# A Helical Minibinder Against Epoxyqueuosine Reductase

We begin with an 82-residue minibinder that rests its third, fourth and fifth helices against a patch of helices and loops on our target, an archaeal epoxyqueuosine reductase.

The target sequence, possibly one domain of the protein: MTDFAKETALEAGAELVGFTSHGDEQVVVLGYPGNGCIDLADLDKKAGMVARRFEELGFESRVISSHNGGGASLRMLAEDAGLGFVGRSGLLITSEYGPRVRLSAVATSAPLATDKNHSVADGCRGCGICEDACPSRAITHRSVEMCRAHVDSQADRRCTICVDVCPYPR

The starting binder: HSLKELIDEIVEAMENKSSKSALKKLAKKLKEFGVDDNAVGRIIALVKNKEFKESKGRGSKYKVLKKLIEHSLSPKILKILV

Predicted starting complex, target first:
């Protein structure tokens, strides 16, 4: 089942795939590297393709999107799945792409091998560049709401400064 | 050729709308100072980023740039600068 899940995620366009568990559910974490923001609706659509494949096999599945993250943080799930570590910015920092990754996930009743080799990264060195550069000071106050308010105030509804200034992957 | 002088020049470029040729000159100076290519790219991106320039005062710009440059330098080069 795990090989099927990985193949399905890769076919949906994910370049990073990890597995973890949360409560009674298994979780497939999907990572999409890029130079800018990926449309969140497109991420949900791609994760939905994966969830649908599990449902076709008779498993209960649901999408965990980054803008509707329920009770679980996608970045913490990705860290638990071994894709990287959560930095001071609150972003997932991957070894290959640094913070330049968008995440989604699928929760499923499908049996997945979640005891795979976890890579424990060194963790964030705490340089603070992201805090100092953040226009809304959301990182300093640990406030997703401040970040979202700033993004919503922008003409293009985008902000990538904390991603752009992060020195990882180094 | 001090670190402070280099950073002051970058801050001036942020505040005074630099040309493409001025940005290429800054990138060359950063590389000559020992800043790696990735960090040079990040710094030039900030010089071009309107949102960053409008949201941060001169002191904050200086602090961000100093950290970006120092993070990209080896401990050996940093010891020479101190």

Every structure and every effect on binding here is predicted by computer, and none is measured. Residues numbered 100 or higher belong to the target, and all the others we name belong to the binder.

On helix 3, L46 leans on V165, while R42 lies against P167 and hydrogen-bonds to the backbone of C166, close to the like charge of R100. Nearby, D36 forms a salt bridge with R170. On helix 4, E51 hydrogen-bonds to H150, F52 covers A133 and I161, and S55 meets P135. From the next loop, K56 reaches the target's backbone. Helix 5 pairs K63 and K67 with D132 and sets V64 on A133, L68 on I129 and H71 on P167.

In each round, a script makes edits to the best design so far, which we call the incumbent.

## Helices 3 and 4 over V165 and I161

Round 1 tries R42M+L46F+K63Y, which is expected to reduce affinity sharply. In the incumbent, R42 bonds to the target's backbone, L46 fits against V165 and K63 pairs with D132. The variant cannot be placed reliably, so we have no new contacts to read. Methionine removes a like charge from beside R100 but cannot make arginine's hydrogen bond, and either added ring might crowd the interface.

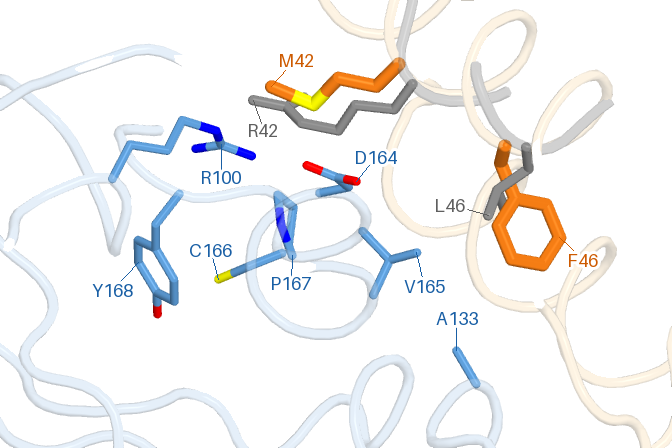
R42M+L46F on the earlier design's pose near R100, V165 and P167, with old side chains gray, new ones orange and target residues blue. Here and below, any dashes link polar atoms that lie close in one sampled model; only those that persist from model to model count as bonds in the text.

In round 2, E51Y+F52V+H71V is computed to be unfavorable. E51 bonds to H150 and lies along P135, C159 and I161, whereas tyrosine keeps only I161. The short V52 no longer reaches A133 or I161, and V71 stays on P167 without histidine's hydrogen bond to R125. Each edit gives something up, so the cost may well be shared.

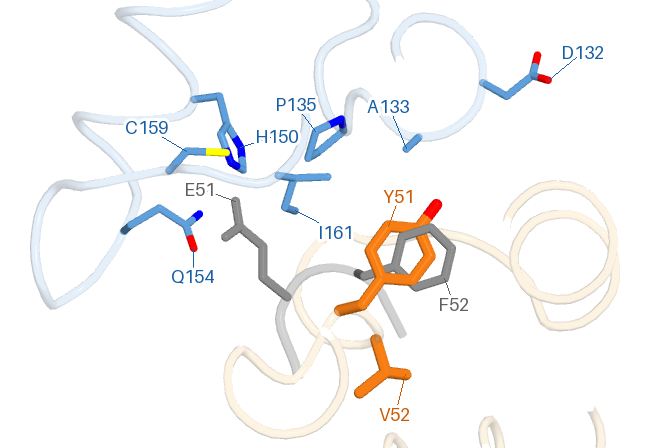
E51Y+F52V beside the target's A133, P135, H150 and I161.

Next comes E51W+S55F+H71S, and round 3 is also expected to reduce affinity. The binder sits differently now. W51 leaves the H150 region for C127 and I129, F55 lies on P167 instead of P135, and S71, no longer at R125 and P167, only grazes P135, H150 and Q154. Perhaps the large rings fit poorly in the original arrangement and find nonpolar surface elsewhere.

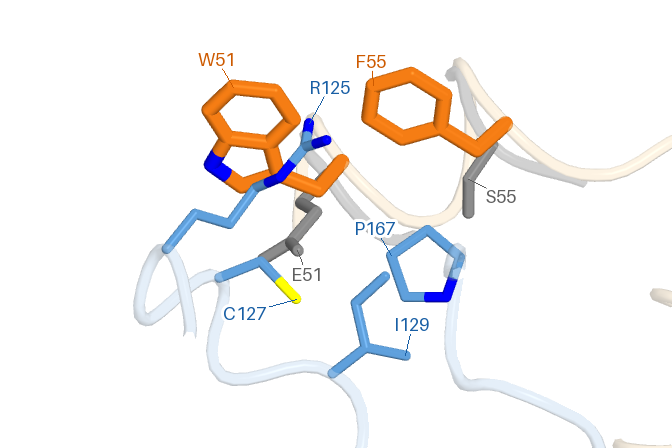
E51W+S55F near the target's R125, C127, I129 and P167, with the old binder laid onto the new pose.

## The loop and helix 5 around D132

Round 4 makes K56R+K67Q+L68R, a combination computed to be strongly unfavorable. Before the edits, K56 bonds to the backbone of D132 and C134, K67 bonds to that of C127 and pairs with D132, and L68 touches I129. Afterward, no dependable binding arrangement emerges. Glutamine cannot form a salt bridge, and R68 brings a charge to a hydrophobic contact, so both are plausible causes.

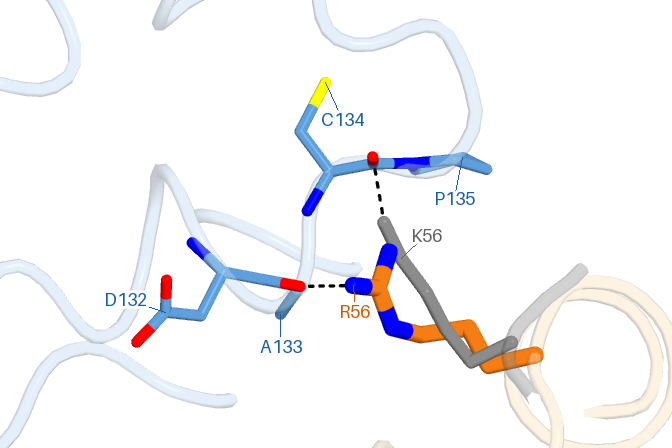
K56R alongside the target's D132, A133, C134 and P135.

With K56D+L68N in round 5, we again expect a large reduction in affinity. The binder's position is uncertain, so we reason from the old contacts. Aspartate cannot donate hydrogen bonds to backbone carbonyls as lysine does, and D132 could repel it. Asparagine, meanwhile, is a poor chemical match for I129.

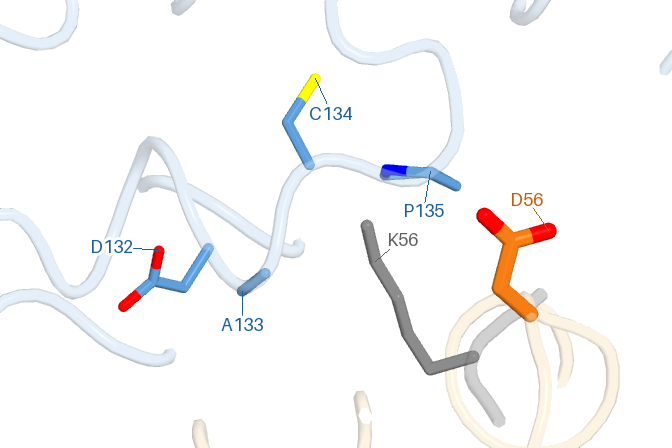
K56D facing the target's stretch from D132 to P135.

Round 6 tests E51H+K63L, which comes out as unfavorable in the computation. H51 gains a hydrogen bond to Q154 but abandons glutamate's bond to H150 and its contacts with P135, C159 and I161. L63 merely brushes D132, where lysine makes a salt bridge. We cannot separate those losses here, and the starting design remains the incumbent.

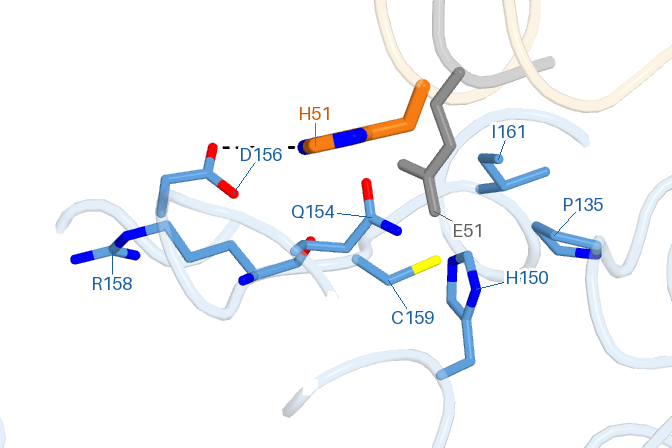
E51H among the target's P135, H150, Q154 and I161.

Round 7 brings F52M+L68F+H71N, which is expected to enhance affinity. M52 keeps I161 and releases A133. Position 68 changes partners from I129 to V165, while N71 gives up R125, touches I129 and P167, and makes a backbone hydrogen bond with R170.

Unedited residues adjust too. L46 adds contact with D164, N49 bonds to D164 and K50 bonds to Q154. In exchange, E51 packs less against H150, S55 eases off P135 and K56 loses its bond to C134. A flexible methionine and a larger hydrophobe at 68 may let the binder settle toward D164, though no edit is isolated. All three carry forward into the new incumbent.

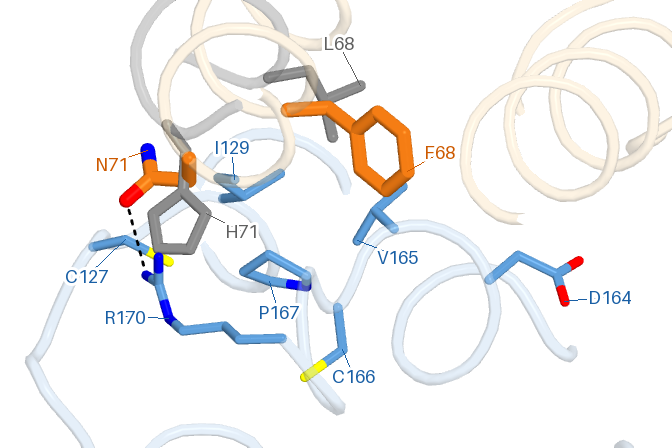
L68F+H71N with the target's I129, V165, P167 and R170.

## The polar edge from H150 to D164

For round 8, L46Y+E51T is computed to be highly unfavorable. The incumbent has L46 against D164 and V165, with E51 bonded to H150 and lying along C159 and I161. The variant finds no convincing fit. Tyrosine may be too bulky for leucine's place, and threonine is probably too short to reach H150.

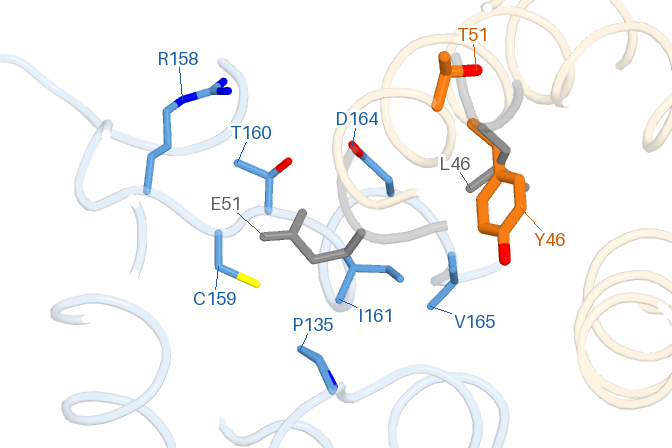
L46Y+E51T on the earlier design's pose, near the target's C159, I161, D164 and V165.

L46N+E51V+V64M, in round 9, is expected to reduce affinity greatly. We get no trustworthy placement, but the chemistry offers suggestions. Asparagine puts a polar group where leucine meets V165, and valine has no side-chain group to bond with H150. Methionine also needs more room than V64 takes beside D132 and A133.

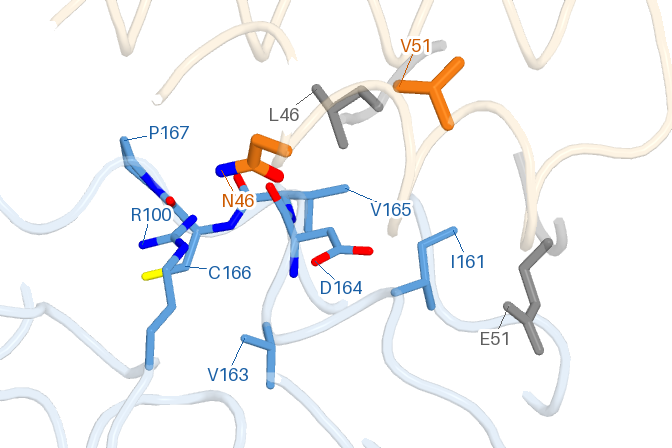
L46N+E51V on the earlier design's pose, with the target's I161, D164 and V165.

Round 10 pairs R42Q+K50A, and the computed result is very unfavorable. In the incumbent, R42 bonds to the backbone from P167 to P169. K50 bonds to Q154 and the backbone of R158, and forms a salt bridge with D156. The variant's contacts are unresolved, but alanine can do none of that lysine's polar work, and glutamine lacks arginine's reach. Any relief from repulsion by R100 appears insufficient to compensate.

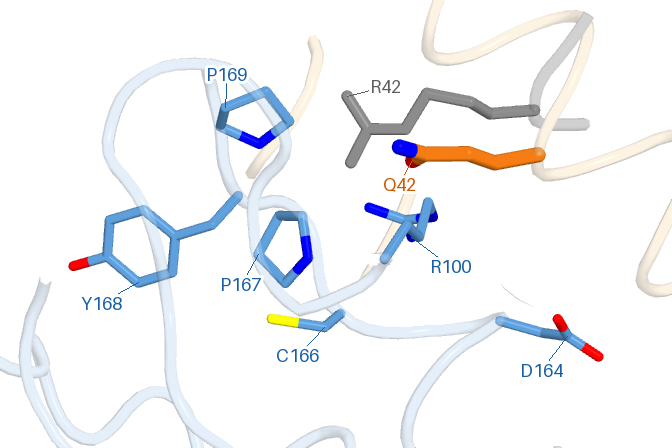
R42Q near the target's R100, P167, Y168 and P169.

In round 11 we have N49D+E51Y, with a steep reduction in expected affinity. N49 ordinarily rests on I161 and hydrogen-bonds to D164, and E51 bonds to H150. With no credible model of the new complex, we can only infer that aspartate sets one negative charge against another, while tyrosine may miss H150 as it does in round 2.

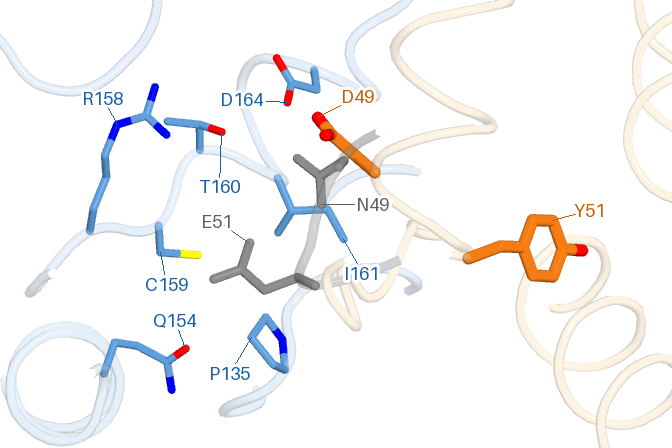
N49D+E51Y on the earlier design's pose, beside the target's C159, T160, I161 and D164.

## The surface around A133

Round 12 introduces S55E+K56F+V64A, computed to be strongly unfavorable. S55 only skims P135, but K56 bonds to the backbone of D132 and A133, and V64 lies against both. Where the variant sits is unclear. Phenylalanine cannot supply those hydrogen bonds, which fits the reading of round 5, although a smaller side chain at 64 and an added acid at 55 could also contribute.

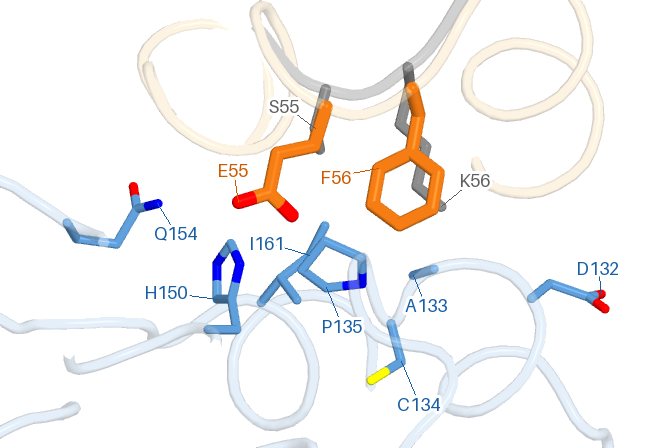
S55E+K56F on the earlier design's pose, near the target's D132, A133 and P135.

Round 13 applies K63L+V64I, and this pair is computed to be favorable. L63 surrenders the salt bridge to D132 and has no lasting contact with the target. I64 rests on A133 without valine's contact to D132. Elsewhere, F68 extends onto C166 and P167, and R42 comes against R100.

The slightly larger isoleucine may help seat helix 5, but the edits arrive together. We do learn that K63's salt bridge is dispensable here, perhaps because K67 still pairs with D132, and that makes E51H the likelier burden in round 6. Both edits join the incumbent.

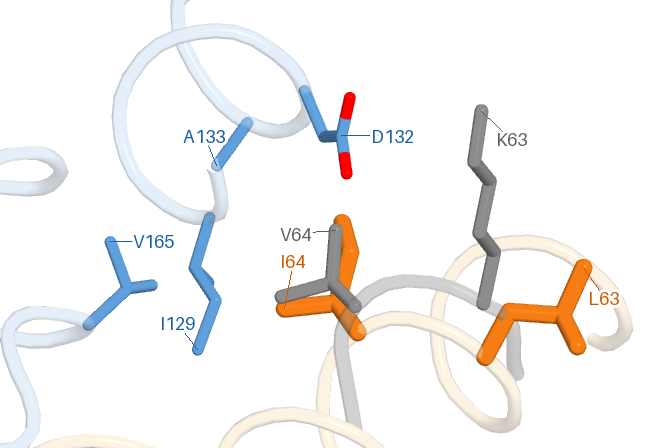
K63L+V64I with the target's I129, D132, A133 and V165.

## The flanks at D164 and P167

A39I+N49Y+F68L, our round 14, is expected to reduce affinity substantially. A39 has no regular target partner, whereas N49 now bonds to T160 and D164, and F68 spans V165, C166 and P167. The variant has no well-defined position. Tyrosine probably cannot reproduce the compact amide's bonding geometry, and leucine offers less surface than the ring it replaces.

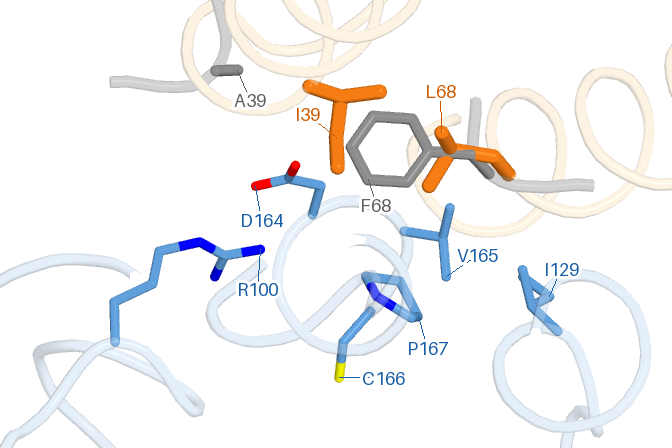
A39I+F68L near the target's R100, V165, C166 and P167.

Round 15 combines N49Y+N71W+P75E, also computed to be very unfavorable. The edits replace the asparagine bonded to T160 and D164, enlarge the residue on P167, and put an acid in place of a helix 6 proline that makes no sustained contact. The complex is too uncertain to inspect. N49Y recurs from round 14, which raises suspicion without settling the matter.

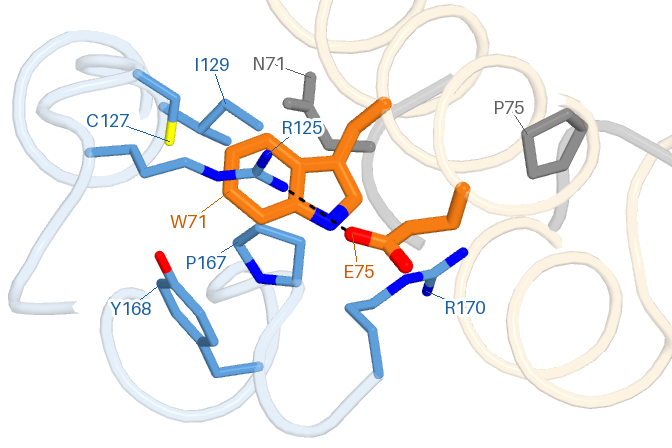
N71W+P75E beside the target's R125, P167, Y168 and R170.

In round 16, A13V+N71W is expected to leave affinity about the same. Position 13 stays out of the interface with either side chain. W71 keeps P167, adds R125 and C127, and makes a backbone hydrogen bond with R170. There seems to be room for a large ring, yet the extra contacts bring no clear predicted benefit, and the incumbent keeps A13 and N71.

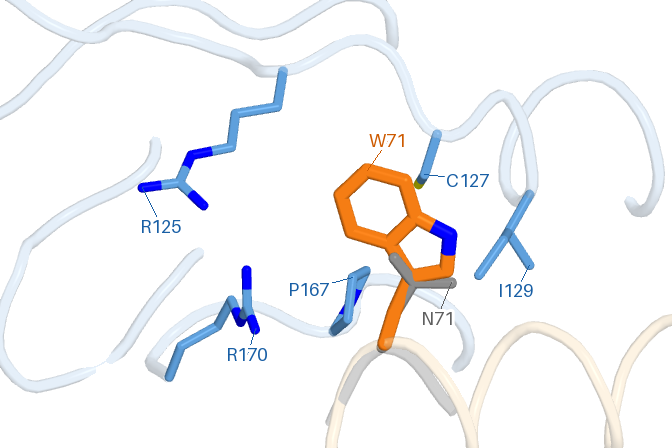
N71W among the target's R125, C127, P167 and R170.

With N49Y+L63K, round 17 is computed to be highly unfavorable. No reliable arrangement shows whether the restored lysine reaches D132. Earlier incumbents sit on the target with K63, however, while every variant carrying Y49 lacks a settled position. The likeliest explanation is that tyrosine disrupts the close fit of N49 with T160, I161 and D164.

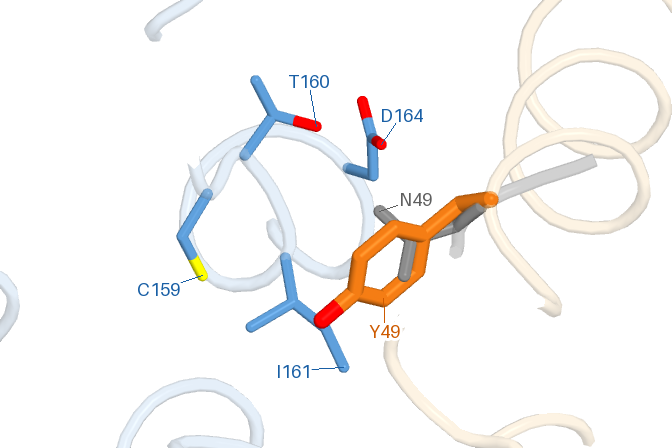
N49Y on the earlier design's pose, with the target's C159, T160, I161 and D164.

Round 18 tries A22S+N71W+P75E, which is expected to reduce affinity by a wide margin. Position 22 stays off the target. W71 spreads from P167 onto R125, C127, Y168 and R170, and E75 gains a salt bridge with R170. Elsewhere I64 picks up D132, but N49 loses its bond to T160 and F68 leaves C166.

These contacts do not readily explain so large an effect. Since W71 is tolerated in round 16, we might suspect P75E, A22S or the combination. None of these edits is kept.

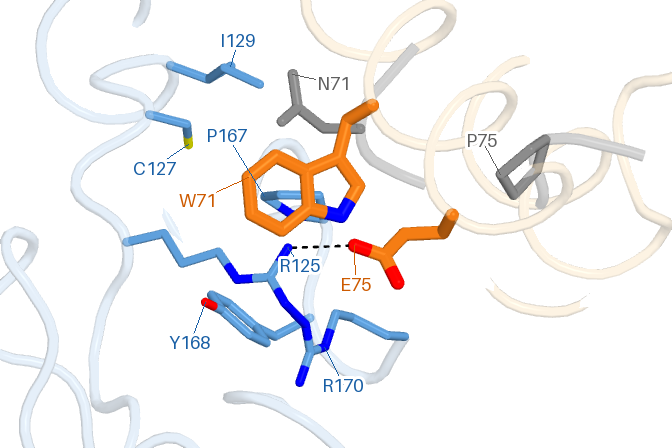
N71W+P75E with the target's R125, C127, P167, Y168 and R170.

## The whole interface

The best design overall is the incumbent from round 13, carrying F52M+K63L+V64I+L68F+H71N. Together these edits are expected to enhance affinity greatly over the start, and the interface is predicted with confidence.

Its sequence: HSLKELIDEIVEAMENKSSKSALKKLAKKLKEFGVDDNAVGRIIALVKNKEMKESKGRGSKYLILKKFIENSLSPKILKILV

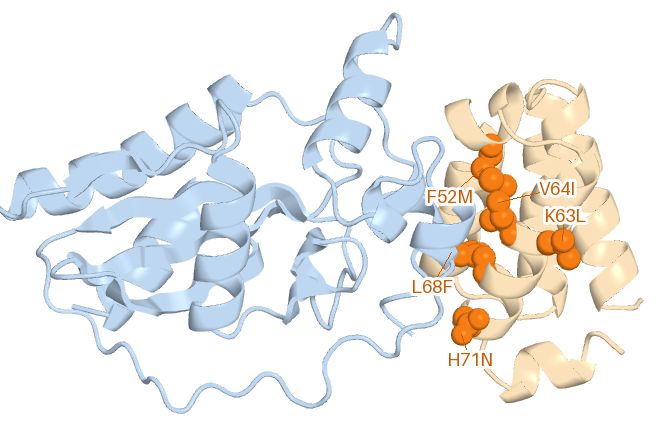
The final complex, with the target pale blue, the binder pale orange and the side chains changed from the start as orange spheres.

So what does this target want? The predictions favor nonpolar side chains over its hydrophobic patch: leucine at 46 on V165, methionine at 52 on I161, isoleucine at 64 on A133, and phenylalanine at 68 across V165, C166 and P167.

Around that patch, they favor polar side chains of suitable length. A compact amide at 49 serves T160 and D164, lysine at 50 meets Q154 and D156, and glutamate at 51 reaches H150. Long donors, R42 and K56, engage the target's backbone, and K67 pairs with D132. Position 63 can do without a charge, and position 71 accommodates asparagine or tryptophan over P167.

Because the edits come in groups, the cautions are inferences. The predictions argue against polar residues at 68, rings or an amide at 46, tyrosine or an acid at 49, replacing E51, and stripping the donors from 42, 50 or 56. They also favor preserving this network over collecting extra contacts at the rim near R170.